Mutating a minibinder against colicin D

The target was colicin D from Snodgrassella, possibly a single domain of it: MGNAGKGTSANSLAGELTGITQKQLDKKFKHAADFGITTTKKNPETFGQYETAIKNHMGDSATKPQGTYGFVKDSKVFFNSSTNNAVVLDSSGNFVTGFKLTPGTAQYDNYMKNGVLR

The starting binder was: DLLERLLRIIEKLEYELPDSRDDARYYRDQVREYIRSGGGGISEKTFIRDIVDQALFLIDERDIPDDNFINALKEILREVQ

Structure prediction before any mutation:
Amino acid sequence: MGNAGKGTSANSLAGELTGITQKQLDKKFKHAADFGITTTKKNPETFGQYETAIKNHMGDSATKPQGTYGFVKDSKVFFNSSTNNAVVLDSSGNFVTGFKLTPGTAQYDNYMKNGVLR
Amino acid sequence: DLLERLLRIIEKLEYELPDSRDDARYYRDQVREYIRSGGGGISEKTFIRDIVDQALFLIDERDIPDDNFINALKEILREVQ
């Protein structure tokens, strides 16, 4: 949510993220390494680290809204060109998934070409 | 024919997993168009690999628990060599 439309120089997309459930963190923990979480152990501490990394992605100045996620209707993708990480939110702003895109793959090329991440 | 086998696997995914139906239909339509058009400028090997990779990604992201789809798709990858 950021700055209530006051034209500050720091545009943060953190307000777009309205919810992250422990169930979804658990389900998508397989992607946590893309966001810098180096352990595979799943517990409240590592879920907290992953949640913080997702929030940091949303607040990073290089993260921009770009396209939709083809597997969730009315979703939004928030892509960071410095890390090549994407975070996907549903229409209500709830965390769906996140992962790193690899240039040269069909996934990356299609997303860049037509704006739909699959 | 690897393309027809791939199409059957995707059709089965569409039929058997209603929660993934729209996603599977998207890939099914791409395979049907590739077959109908004769491939355009994309080699069959490249096309099959790209579709299988995308289907495996779908299965993983939807947490579909049926290893039969994964195994069938991986067998197609091995045969496309």
């Amino acid at each position: 949510m950021g700055n209530a439309g006051k034209g500050t120089s720091a545009n943060s997309l953190a307000g777009e993220l309205t919810g992250i459930t422990q169930k979804q963190l658990d389900k998508k923990f397989k992607h946590a390494a893309d966001f810098g979480i180096t352990t595979t152990k799943k517990n409240p501490e590592t879920f907290g680290q992953y949640e913080t990394a997702i929030k940091n992605h949303m607040g990073d100045s290089a993260t921009k809204p770009q396209g939709t996620y083809g597997f969730v209707k009315d979703s939004k993708v928030f892509f960071n060109s410095s890390t090549n990480n994407a975070v996907v939110l549903d229409s209500s702003g709830n965390f769906v998934t996140g992962f790193k895109l690899t240039p040269g793959t069909a996934q990356y090329d299609n997303y860049m070409k037509n704006g739909v991440l699959r | 024919d690897l393309l027809e086998r791939l199409l059957r696997i995707i059709e089965k995914l569409e039929y058997e997993l209603p929660d993934s139906r729209d996603d599977a239909r998207y890939y099914r339509d791409q395979v049907r168009e590739y077959i109908r058009s004769g491939g355009g400028g994309i080699s069959e090997k490249t096309f099959i690999r790209d579709i299988v990779d995308q289907a495996l990604f779908l299965i993983d992201e939807r947490d579909i628990p049926d290893d039969n789809f994964i195994n069938a798709l991986k067998e197609i990858l091995r045969e496309v060599q």

All structures and binding outcomes here were predicted by computer, and none was measured in an experiment.

1. We began with E61K, whose predicted consequence for complex formation was a loss. Glu61, on the binder's third helix, had made a salt bridge and a backbone hydrogen bond with the target's Lys28, and hydrogen bonds to its His31 and Thr97. The mutant could not be placed reliably on the target, probably because lysine put a positive charge where an acid had complemented Lys28.

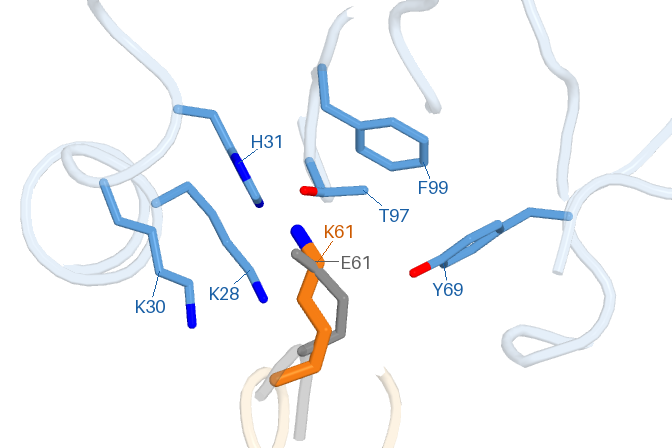
E61K is overlaid on the parent's pose near target Lys28, His31 and Thr97, with the old side chain gray, the new one orange and target residues blue. In every panel, a dashed line is a polar contact in that particular model; some don't hold up in repeat predictions, and the text doesn't count them.

2. The model suggested that D23Q left affinity lower than before. Asp23, on the binder's second helix, had rested against the target's Phe71, and with glutamine the binding mode became uncertain. Perhaps the longer side chain fitted poorly beside that ring.

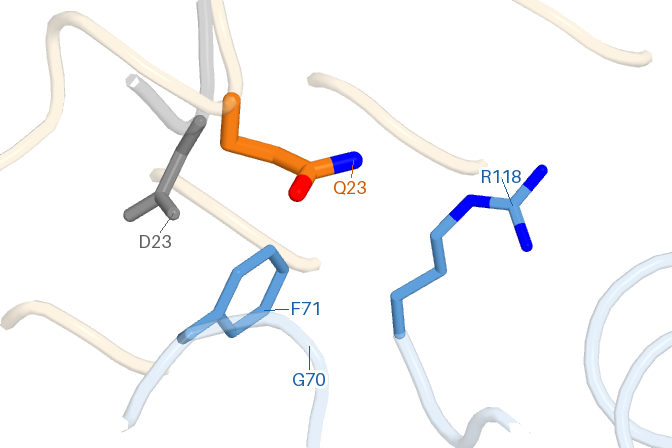
D23Q is shown with target Gly70, Phe71 and Arg118.

3. Scoring E61H suggested poorer binding. Histidine can form hydrogen bonds, but it is mostly uncharged and could not be expected to replace the salt bridge to the target's Lys28. No dependable complex emerged, which suggested that polarity alone was not enough here.

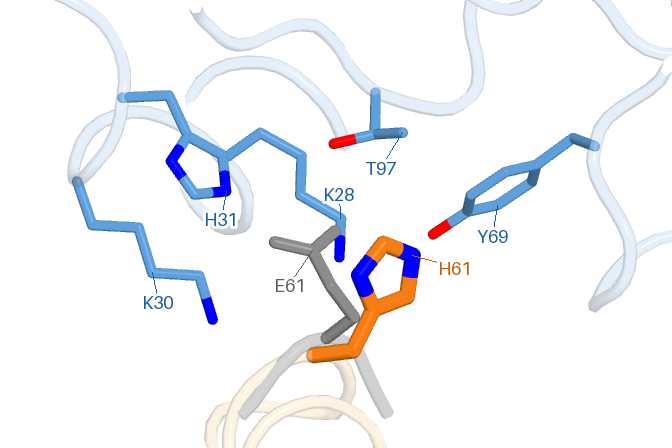
E61H is overlaid on the parent's pose near target Lys28, His31 and Thr97.

4. For F57W with E61A, the computed effect on complex formation was a loss. The binder's Phe57 had nestled against the target's Phe71, Phe99 and Arg118, and the mutant had no trustworthy placement. Tryptophan may have crowded that site, but alanine also removed the carboxylate at 61, so neither mutation could be blamed alone.

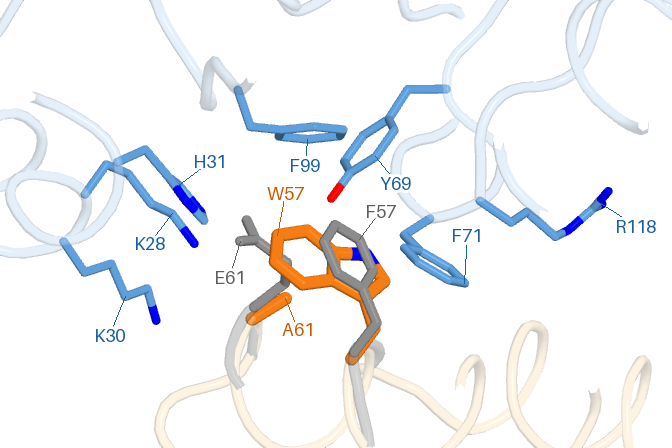
F57W and E61A are overlaid on the parent's pose near target Lys28, His31, Phe71, Phe99 and Arg118.

5. According to the model, D23N, Q54L and N68R together left affinity higher than before. Asn23 kept the contact with the target's Phe71 and added a hydrogen bond to its Arg118; unlike glutamine, it preserved the length of aspartate. On the third helix, Gln54 had only grazed the target's Ala106 and Asn110, whereas Leu54 settled against Ala106 and Gln107. Position 68, on the fourth helix, made no lasting contact before or after. The new hydrogen bond and the nonpolar packing were both plausible contributors, though neither was tested alone. This mutant became the parent sequence.

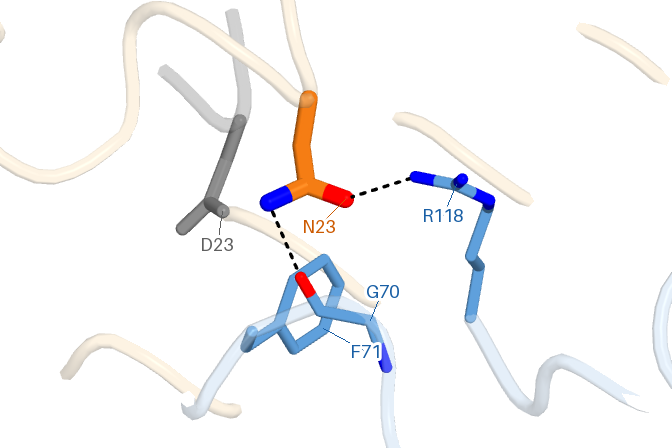
D23N is shown with target Gly70, Phe71 and Arg118.

6. Scoring R62F pointed to better binding. Arg62, on the binder's third helix, had lain against the target's Phe71 and hydrogen-bonded to its backbone. Phe62 kept only the packing, and the neighboring Glu61 lost a hydrogen bond to the target's Tyr69 and a contact with Phe71. Pairing aromatic rings, or removing a positive charge near a lysine-rich surface, may have outweighed those losses. R62F joined the parent sequence.

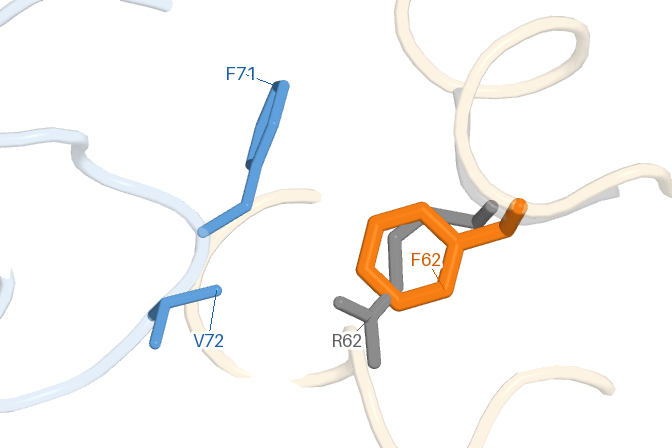
R62F is shown with target Phe71 and Val72.

7. The predicted consequence of L58K, D60L and F62L was a large loss in complex formation. The binder's Leu58 and Phe62 had both leaned on the target's Phe71, while Asp60 had engaged its Lys30 through packing, a salt bridge and a backbone hydrogen bond. The mutant found no convincing position. It plausibly disrupted both the nonpolar cover of Phe71 and the polar pairing with Lys30, but the effects could not be separated.

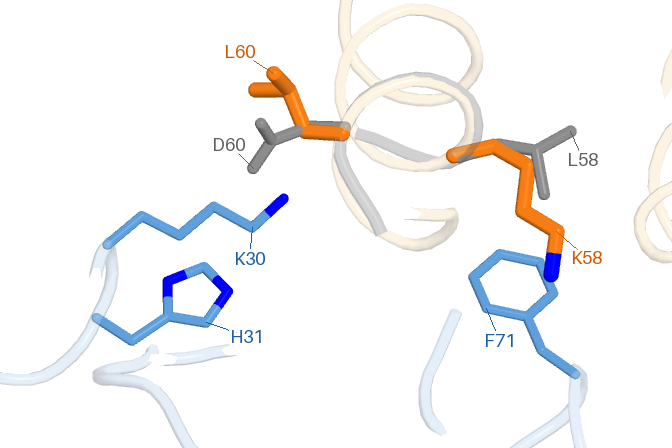
D60L and L58K are overlaid on the parent's pose near target Lys30, His31 and Phe71.

8. The model suggested that D60G, E61G and F62D left affinity far lower than before. These mutations removed the acids facing the target's Lys30 and Lys28, and swapped the ring against its Phe71 for a charge. Adjacent glycines may also have loosened the end of the binder's third helix. Any of these could explain why the complex was no longer well defined.

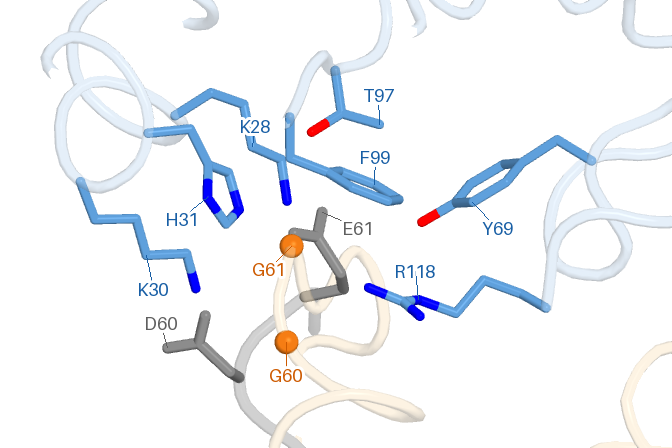
E61G and D60G are shown with target Lys28, Lys30, His31 and Thr97.

9. Scoring D60S with P65D suggested better binding. Ser60 retained the backbone hydrogen bond to the target's Lys30 but gave up the salt bridge and packing. Position 65, in a binder loop, had no persistent target contact as proline or aspartate. Elsewhere, the binder's Asn23 lost a hydrogen bond to the backbone of the target's Gly70, and its Tyr27 lost contact with the target's Arg118. The contacts did not explain the gain, although the salt bridge at 60 was evidently dispensable in this pairing. Both mutations entered the parent sequence.

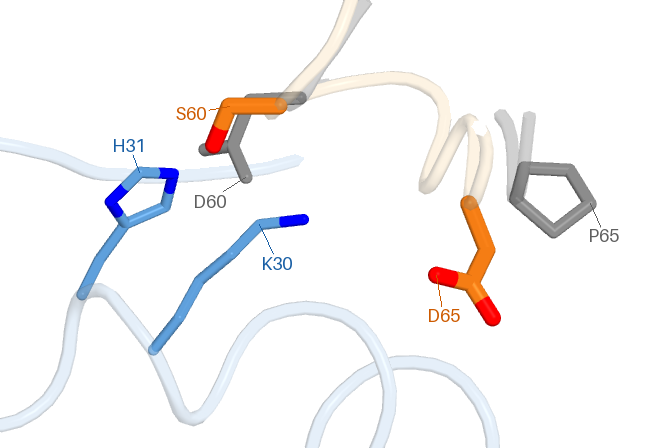
D60S and P65D are shown with target Lys30 and His31.

10. For D50V, the modelled effect on complex formation was a large loss. Asp50, on the binder's third helix, had sat against the target's Ala106, and the valine mutant had no reliable placement. A nonpolar group might seem suited to alanine, but valine's branched shape or lack of charge may have counted against it.

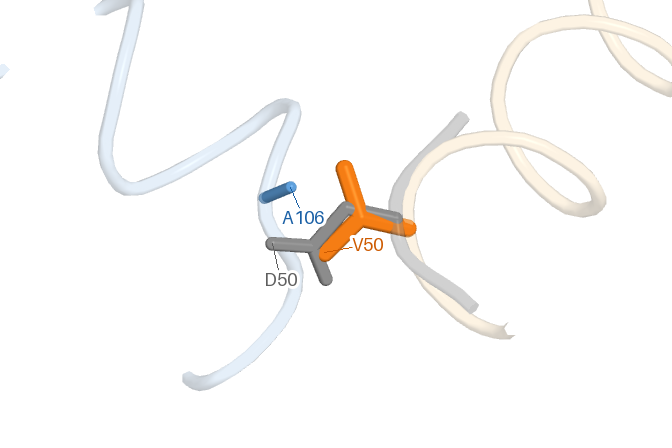
D50V is shown with target Ala106.

11. In the model, L54I with F62L left affinity far lower than before. The binder's Leu54 had been touching the target's Gln107, and Phe62 its Phe71; afterward the binding mode was unresolved. Both replacements were hydrophobic, so shape or aromatic character probably mattered. F62L had now appeared in two much poorer mutants, but never by itself.

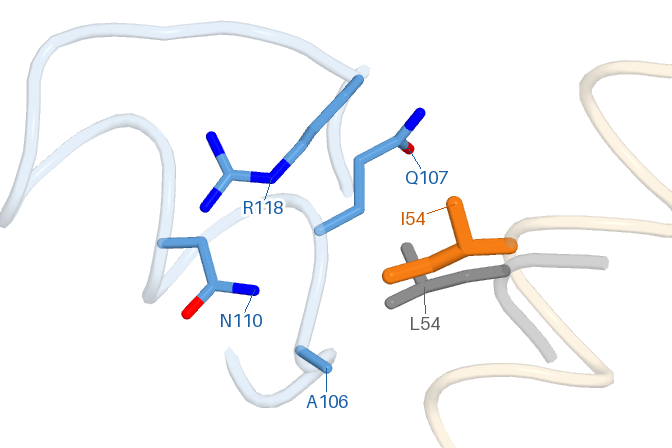
L54I is shown with target Ala106, Gln107, Asn110 and Arg118.

12. Scoring D50E suggested much poorer binding. Glutamate preserved the charge next to the target's Ala106 while reaching one carbon farther, yet no credible complex resulted. Taken with the valine mutant, this implied that the site favored aspartate's particular size and shape, and that charge alone did not suffice.

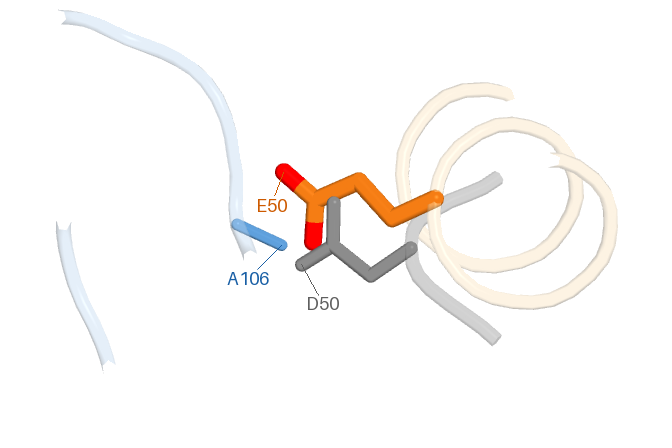
D50E is shown with target Ala106.

13. The predicted consequence of A55V for complex formation was a large gain. Neither alanine nor valine at this position on the binder's third helix made steady contact with the target, but the binder's Glu61 regained its packing against the target's Phe71. Valine may have filled space within the binder and steadied the binding helix, though the contacts alone did not account for so large a change. A55V was added to the parent sequence.

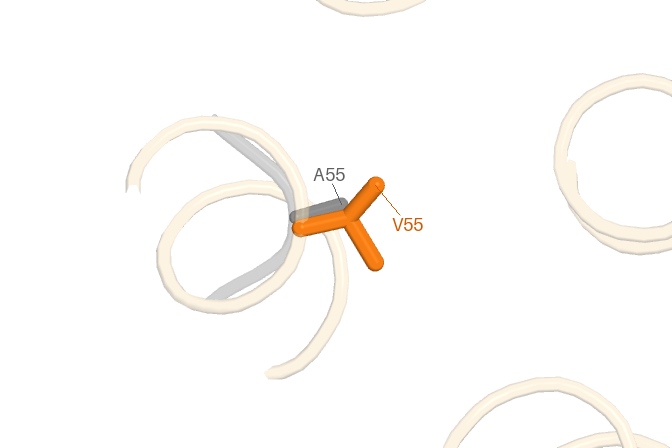
A55V is shown, with no target residue near enough to draw.

14. The model indicated that F57Y left affinity far lower than before. Tyrosine added only a hydroxyl to the ring lodged against the target's Phe71, Phe99 and Arg118, yet the mutant could not be positioned with confidence. The site probably had little room for extra bulk or polarity, a reading that also fitted the earlier tryptophan mutant.

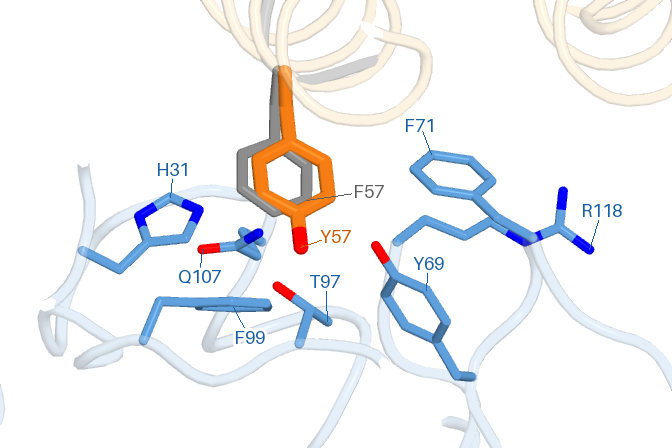
F57Y is overlaid on the parent's pose near target Phe71, Phe99 and Arg118.

15. Scoring N71D suggested essentially unchanged binding. The binder's Asn71, on its fourth helix, had no regular contact with the target, and neither did aspartate. The added charge apparently lay too far from the interface to matter, and the parent sequence was kept.

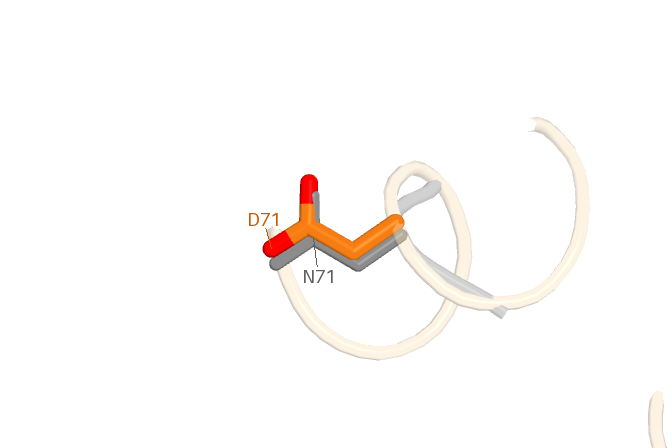
N71D is shown, with no target residue within drawing range.

16. For D29N with S37A, the computed effect on complex formation was no appreciable difference. Both positions, on the binder's second helix, lacked sustained target contact before and after, which probably explained the indifference. Neither mutation was retained.

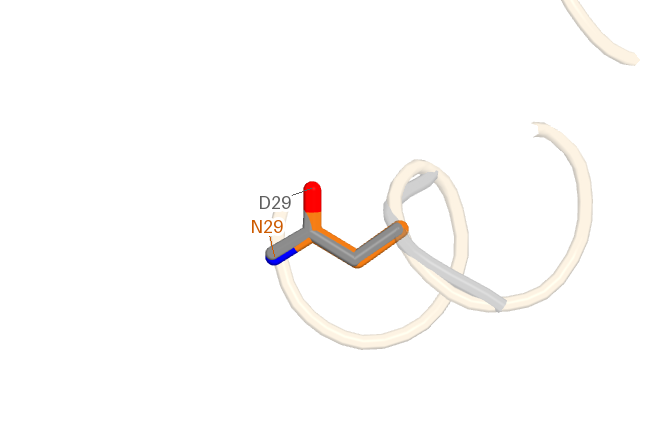
D29N is shown, with no target residue close enough to include.

The best design was therefore mutant 13, carrying D23N, Q54L, A55V, D60S, R62F, P65D and N68R. It had a confidently modelled interface and was predicted to bind far better than the starting binder.

Its sequence was: DLLERLLRIIEKLEYELPDSRDNARYYRDQVREYIRSGGGGISEKTFIRDIVDLVLFLISEFDIDDDRFINALKEILREVQ

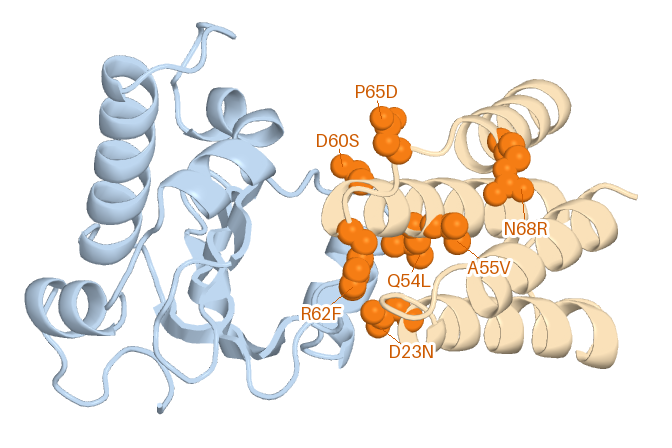
The whole final complex is shown with the target pale blue, the binder pale orange and side chains that differ from the start as orange spheres.

What, then, did this target want? The predictions favored a largely nonpolar cradle around its Phe71, built from the binder's Phe57, Leu58 and Phe62, with a short Asn23 alongside. Phe57 also reached the target's Phe99 and Arg118, and the binder's Tyr26 lay against that same arginine. Next to this patch, they favored an acidic Glu61, pairing with the target's Lys28 and hydrogen-bonding to its His31, Tyr69 and Thr97. The target's Lys30 was served by hydrogen bonds from a small, polar Ser60 and a salt bridge from the binder's Asp63. Toward the target's Ala106 and Gln107, the preferred binder residues were Asp50 and Leu54, with Val55 helping from outside the interface.

The predictions disfavored replacing the acid at binder position 61, enlarging the ring at 57, lengthening the side chain at 23, and putting valine or glutamate at 50. Lysine at 58, isoleucine at 54, leucine or glycine at 60, and leucine or aspartate at 62 were suspect too, though seen only in combinations. Above all, the predictions favored an exact fit, since even an extra methylene or hydroxyl at the interface could cost a great deal.